# Helical Recognition of an AsnC/Lrp Ligand-Binding Domain

The target was the ligand-binding domain of an AsnC/Lrp transcription regulator from Nitrosopumilales. Its site comprised a face of β-strands and the adjoining loops, with both hydrophobic and polar side chains.

Target sequence: MLAYILLNCMPSQEKNIIDDLNKIPEVIEVNGIMGKYDIIVKITGDLPDEIDLAVRKIRSINGVTSSYTMTAIYGQGGSIDKK

Starting design, a helical minibinder of 89 residues: SNSPAEIIAKLKGVLDERTLEMMFLLSKYVHNSEALELLQEGVDIMKEAEVVIEEAEETGEVSEEFRKVLERAEKLRDELAALIEKLEQ

Structure prediction before any mutation:
Amino acid sequence: MLAYILLNCMPSQEKNIIDDLNKIPEVIEVNGIMGKYDIIVKITGDLPDEIDLAVRKIRSINGVTSSYTMTAIYGQGGSIDKK
Amino acid sequence: SNSPAEIIAKLKGVLDERTLEMMFLLSKYVHNSEALELLQEGVDIMKEAEVVIEEAEETGEVSEEFRKVLERAEKLRDELAALIEKLEQ
């Protein structure tokens, strides 16, 4: 199961945040980007709870000011179900 | 088909794991302005899609705004595939 997290950082903290991200086992890849966000992170987990835990760890890194988590939107109709 | 449920499912199907993976691949080309612009457009579409899907699921109706987001999402998927093919040869 994969998720992608976009982060904003306090000024001058990007290197420290990237170093901390690379210590998290669920983090597969980290790229510095430009524009509305400073960093994009690819994470993996076997279970949704593992993804949620990794997101919480990432949000707790000193200097992270905001985040947006992207996952694939699945299902049909008024509920999120898989076929 | 034109049912609200089927139109909602269409937008969800466009913004699937493959689309997100293509967006992430563009993040590797940070010095390419076209890649950065398309990645940012994809993020904007993801946020807008979440809003219009939630609204459509709550009301049972597909708005004009929903249809505009669907059109942008379909264009995004095509542009992502084309740009990645170009960048990766």

All structures and outcomes here were computed predictions, not laboratory measurements. Each round placed substitutions in the template, the best design so far, and compared the variant with it.

## Round 1: K47Q

Lys47, in the binder's third helix, hydrogen-bonded to target Tyr37 and rested against Tyr68. With glutamine there, the design was predicted to bind more tightly and became the template. Gln47 kept the Tyr68 contact and hydrogen-bonded to target Lys36, whose positive charge probably suited a neutral amide better than another lysine.

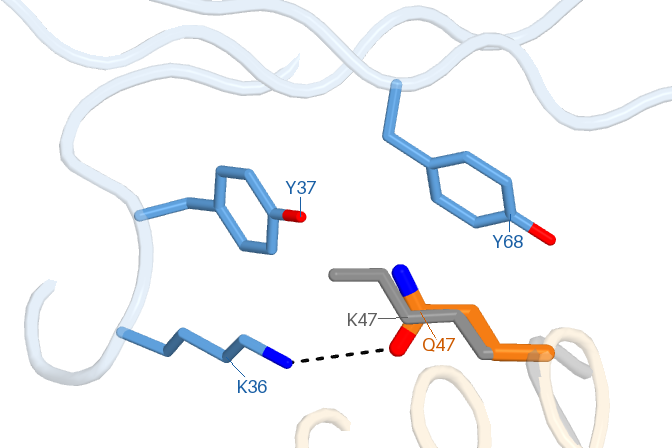
K47Q with target Lys36, Tyr37 and Tyr68, showing the old side chain in gray, the new in orange and target residues in blue. In every panel, a dashed line is a polar contact in that particular model; a bond that most other predictions lack is treated as absent in the text.

## Round 2: F24L

Phe24, in the binder's second helix, lay against target Tyr4, Glu29, Ile40 and Lys42. The leucine variant was predicted to bind much more weakly. It could not be placed reliably on the target, suggesting that a smaller, branched side chain could not replace the broad aromatic ring.

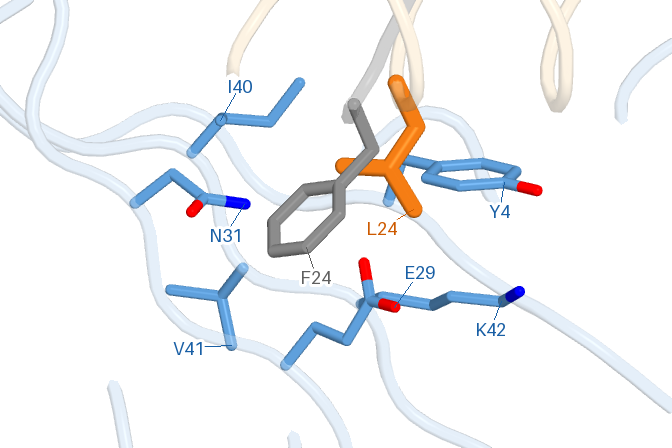
F24L with target Tyr4, Glu29, Ile40 and Lys42.

## Round 3: L20V and F24Y

Binder Leu20 touched target Tyr4, Met70, Thr71 and Ala72, one helical turn from the Phe24 patch. Together, these substitutions were predicted to weaken binding greatly. Val20 no longer reached Ala72. Tyr24 kept the ring's contacts and hydrogen-bonded to target Glu29 and Asn31, while binder Ser27 lost its bond to Asn31. Either shortened packing or rearranged hydrogen bonds could have been responsible.

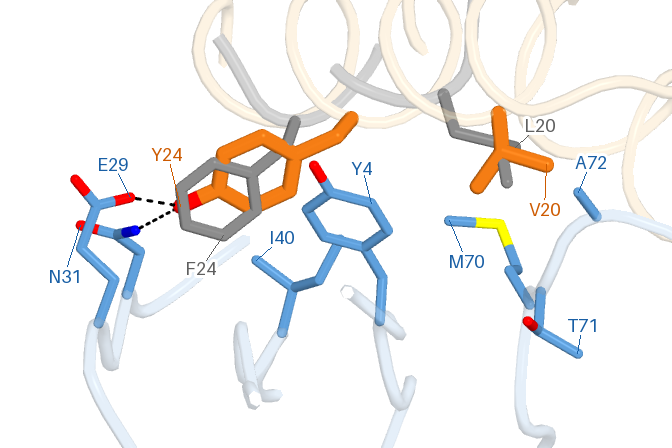
F24Y and L20V with target Tyr4, Glu29, Asn31, Met70 and Ala72.

## Round 4: K28L and E50L

Binder Lys28 formed a salt bridge with target Glu29, and Glu50, in the third helix, both leaned on and hydrogen-bonded to target Tyr68. With leucine at both positions, predicted binding was much weaker. No dependable arrangement of the complex emerged. Leucine could supply neither polar interaction, but the two losses could not be separated.

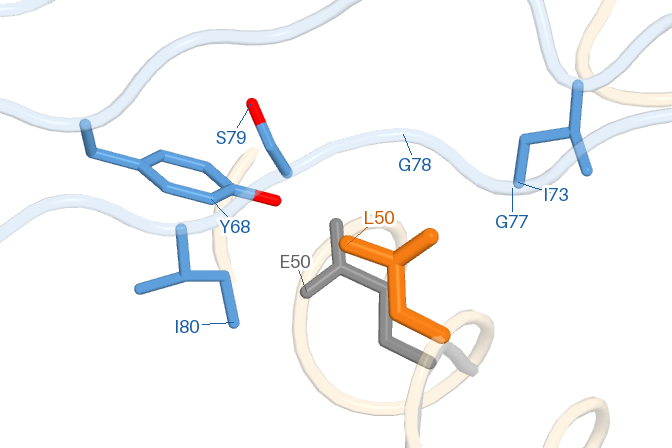
E50L with target Tyr68 and Ile73.

## Round 5: V43A

Val43, in the binder's third helix, nestled against target Leu6, Tyr68 and Met70. Trimming it to alanine gave a design predicted to bind far more weakly. Ala43 only grazed those residues, and binder Gln47 lost its bond to target Lys36. Valine's branches apparently filled a hydrophobic space that a methyl group could not.

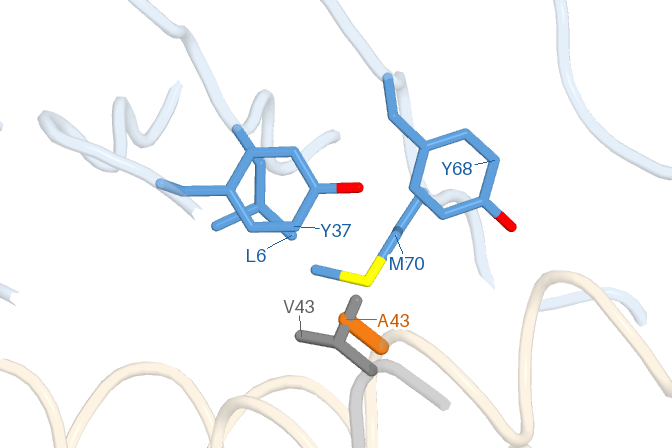
V43A with target Leu6, Tyr37, Tyr68 and Met70.

## Round 6: A9I and E50M

Ala9, in the binder's first helix, had no lasting contact with the target, whereas Glu50 engaged target Tyr68. This variant was predicted to bind much more weakly. Met50 touched target Tyr68 and Gly78 but lacked the hydrogen bond, a plausible cause. Ile9 remained off the interface, though it might have disturbed the binder's fold.

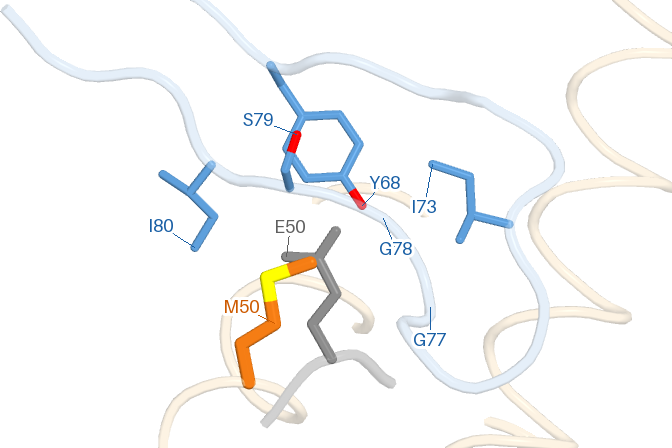
E50M with target Tyr68 and Gly78.

## Round 7: Q47Y and E50V

Binder Gln47 and Glu50 both contacted target Tyr68, and Gln47 also bonded to target Lys36. Replacing both brought a large drop in predicted binding. Tyr47 stayed against Tyr68, with a hydrogen bond involving backbone, but gave up Lys36. Val50 merely brushed target Ile73. The new bond evidently did not compensate for the lost polar contacts.

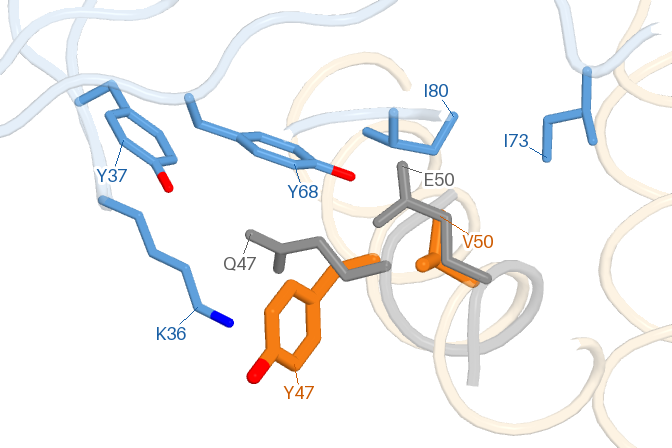
Q47Y and E50V with target Lys36, Tyr68 and Ile73.

## Round 8: M46V and I84V

Met46, in the binder's third helix, lay against target Met70 and Ile73, while Ile84 in the fourth helix made no persistent target contact. The double valine variant was predicted to bind more tightly and became the template. Val46 met target Tyr68 and Met70, although binder Val43 lost its contact with Tyr68. A compact, less flexible side chain may have fitted better, but Val84, still outside the interface, could have contributed indirectly.

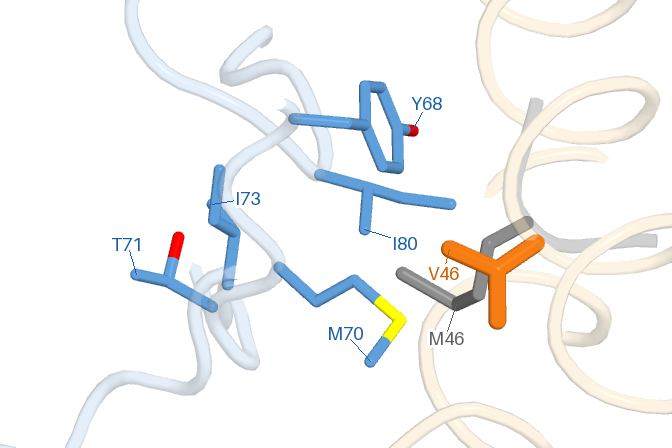
M46V with target Tyr68, Met70 and Ile73.

## Round 9: E17G and E50K

Glu17, in the binder's second helix, touched target Leu2, and Glu50 still bonded to target Tyr68. The resulting design was predicted to bind more weakly. Gly17 only skimmed target Tyr4 and Ala72, and Lys50 hardly reached Tyr68. The missing hydrogen bond may have mattered, as may glycine's tendency to loosen helices.

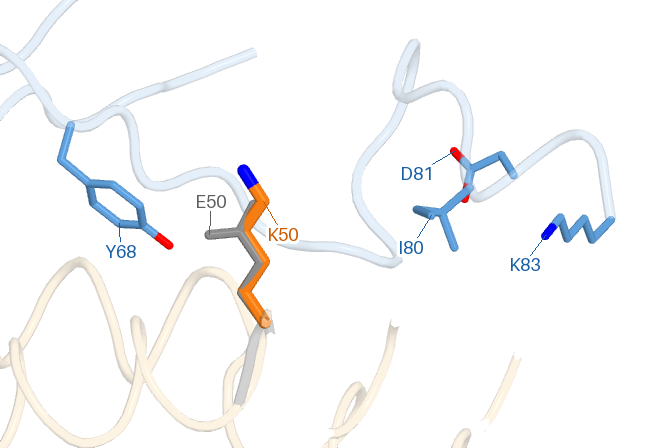
E50K with target Tyr68, Ile80 and Asp81.

## Round 10: E21K

Binder Glu21, in the second helix, made glancing contact with target Tyr4 and Lys42. Reversing its charge weakened predicted binding. Lys21 lightly touched target Leu2 and Tyr4, and binder Glu17 lost its Leu2 contact. An acid was probably the better neighbor for the positive Lys42, even without a salt bridge.

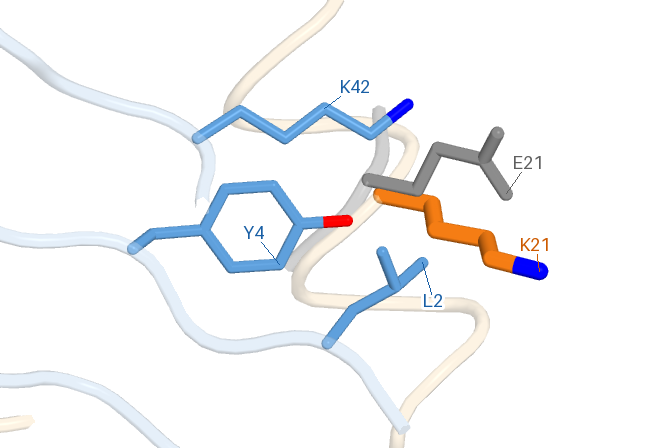
E21K with target Leu2, Tyr4 and Lys42.

## Round 11: V14A and Q40E

Val14, in the binder's first helix, stood clear of the target, while Gln40 in the third hydrogen-bonded to the backbone of target Met34. The variant was predicted to bind about as tightly as the template, which was retained. Glu40 bonded to the backbone of target Lys36 instead. Binder Val43 gained packing against target Tyr68 and Met70, but Gln47 lost its hydrogen bonds, so gains and losses may have balanced.

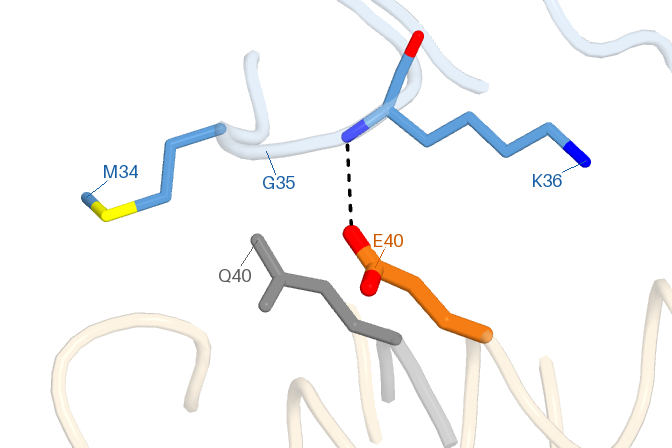
Q40E with target Met34, Gly35 and Lys36.

## Round 12: L20K and S27D

Binder Leu20 covered the patch around target Tyr4 and Met70, and Ser27, in the second helix, hydrogen-bonded to target Asn31. With charges at both positions, the design was predicted to bind more weakly. It also docked differently: Lys20 held no regular contact, while Asp27 bonded to target Tyr4 and formed a salt bridge with Lys42. These new interactions apparently did not repay the loss of the original fit.

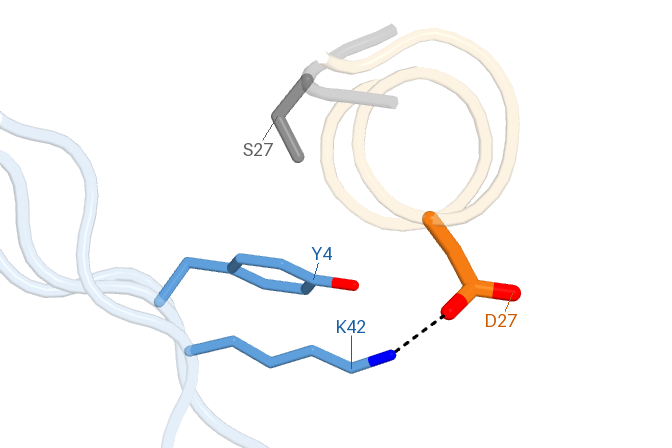
S27D with target Tyr4 and Lys42, the old binder superimposed on the new pose.

## Round 13: D16I and K28H

Asp16, in the loop before the binder's second helix, grazed target Ala72. In this template, Lys28 only brushed target Glu29 and Asn31. Predicted binding fell sharply with these substitutions, and the binder's placement became uncertain. Such light contacts did not explain the result.

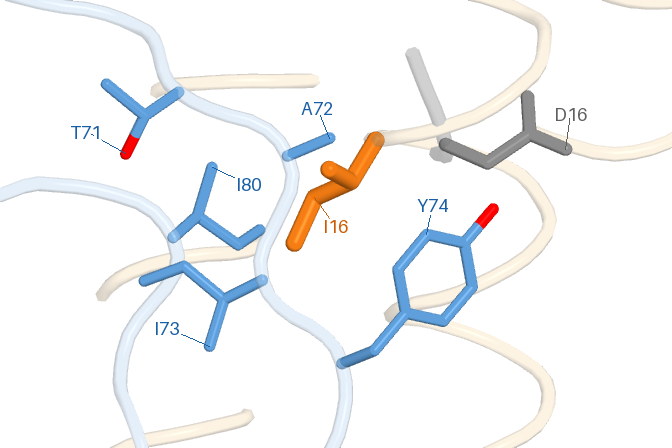
D16I with target Thr71, Ala72 and Ile73, the variant superimposed on the earlier design's pose.

## Round 14: S27T and E57D

Binder Ser27 bonded to target Asn31, while Glu57 in the third helix had no consistent target partner. The pair was predicted to make binding far weaker. Thr27 kept the bond and added packing against target Asn31, Ile33 and Ile40, and Asp57 stayed out of contact. No lost contact accounted for this, though crowding by the added methyl or poorer helix formation was possible.

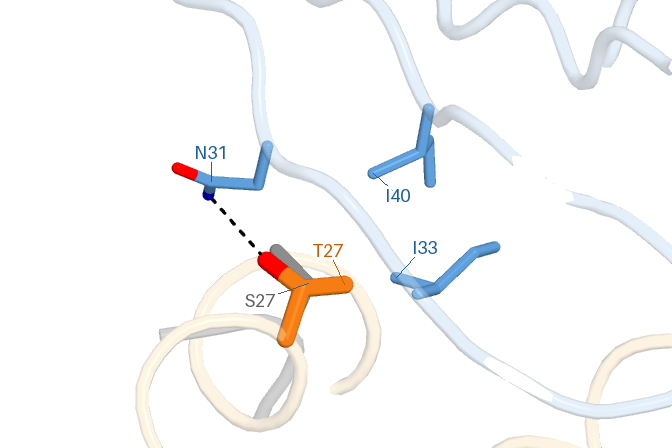
S27T with target Asn31, Ile33 and Ile40.

## Round 15: E17F and K28R

Binder Glu17 rested against target Leu2, and Lys28 lay loosely near target Glu29. Predicted binding was essentially unchanged, and the template was kept. Arg28 formed a salt bridge with Glu29, while Phe17 left Leu2 and only skimmed target Tyr4, Ala72 and Tyr74. The effects may have been small or offsetting.

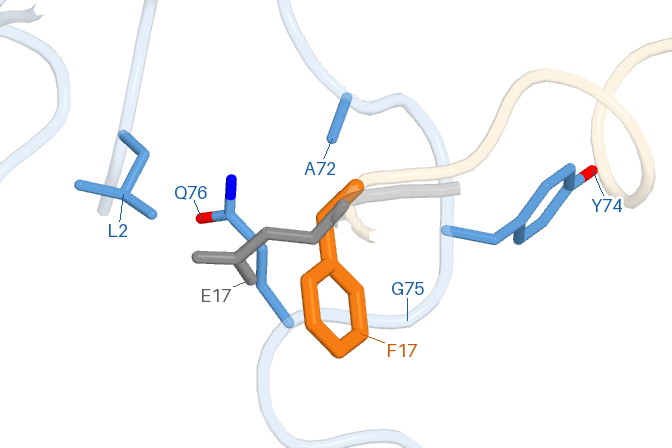
E17F with target Leu2, Ala72 and Tyr74.

## Round 16: D16A and Q47L

Binder Asp16 lightly touched target Ala72, and Gln47 here bonded to both target Lys36 and Tyr37. The variant was predicted to bind much more weakly. Leu47 kept the packing against target Tyr68 but neither bond, and Ala16 fell out of contact. Binder Leu20 and Met23 also lost contact with target Thr71 and Met70, respectively. Losing the amide was a plausible cause, though the loop substitution could have shifted the second helix.

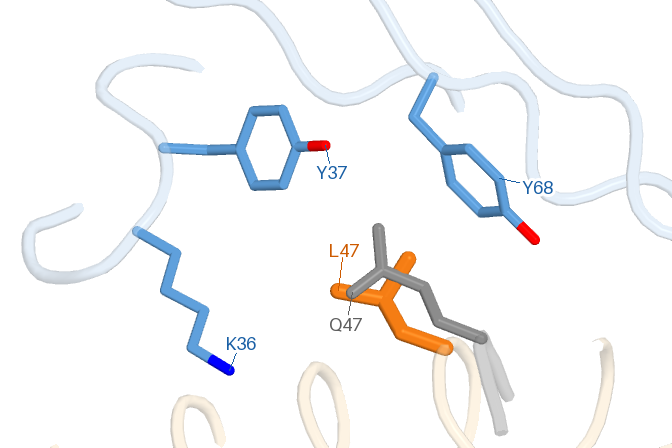
Q47L with target Lys36, Tyr37 and Tyr68.

## Round 17: E17Y and V46E

Binder Glu17 touched target Leu2, and Val46 sat against target Tyr68 and Met70. A large loss of binding was predicted for this combination. Tyr17 grazed target Ala72, Tyr74 and Gly75, and Glu46 kept only Met70, although binder Lys28 gained a salt bridge with target Glu29. Because an aromatic at position 17 had been tolerated alongside K28R, the charge at hydrophobic position 46 seemed the likelier cause.

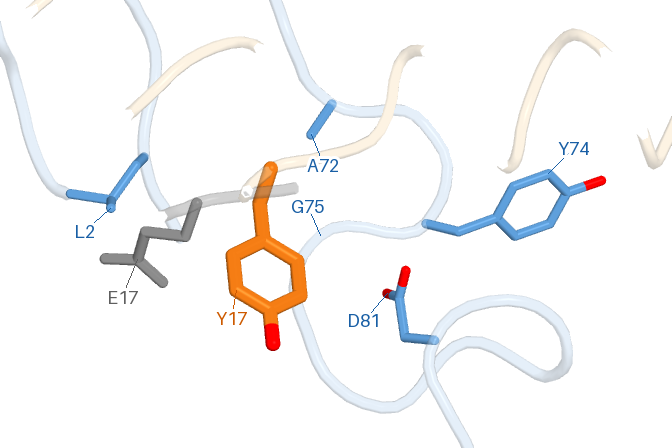
E17Y with target Leu2, Ala72, Tyr74 and Gly75.

## The resulting design

The best design was the template from round 8, carrying K47Q, M46V and I84V. It was predicted to bind much more tightly than the starting design, with a confidently modelled interface.

Final sequence: SNSPAEIIAKLKGVLDERTLEMMFLLSKYVHNSEALELLQEGVDIVQEAEVVIEEAEETGEVSEEFRKVLERAEKLRDELAALVEKLEQ

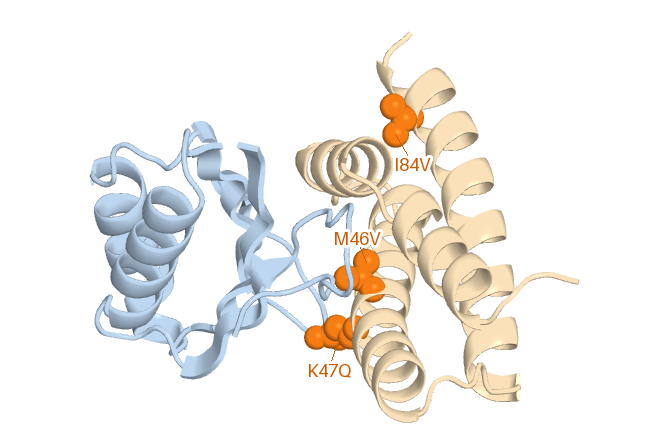
The final complex, with the target pale blue, the binder pale orange and side chains that differ from the start as orange spheres.

## What the predictions favored

The binder's second and third helices carried the interface. The predictions favored hydrophobic side chains of well-matched size: Phe24 over target Tyr4 and Ile40, Leu20 beside target Met70, Val43 against target Leu6, and Val46 against target Tyr68 and Met70. Around these they favored polar partners: neutral Gln47 for target Lys36 and Tyr37, Glu50 for target Tyr68, small Ser27 for target Asn31, and acidic Glu21 near target Lys42.

The clearest changes to avoid, each tested alone, were shrinking binder Phe24 or Val43 and reversing the charge of Glu21. Paired substitutions also argued, less directly, against charges at binder positions 20 and 46, hydrophobic replacements at 47 and 50, and changes to Asp16 or Ser27. Added contacts did not by themselves ensure tighter predicted binding.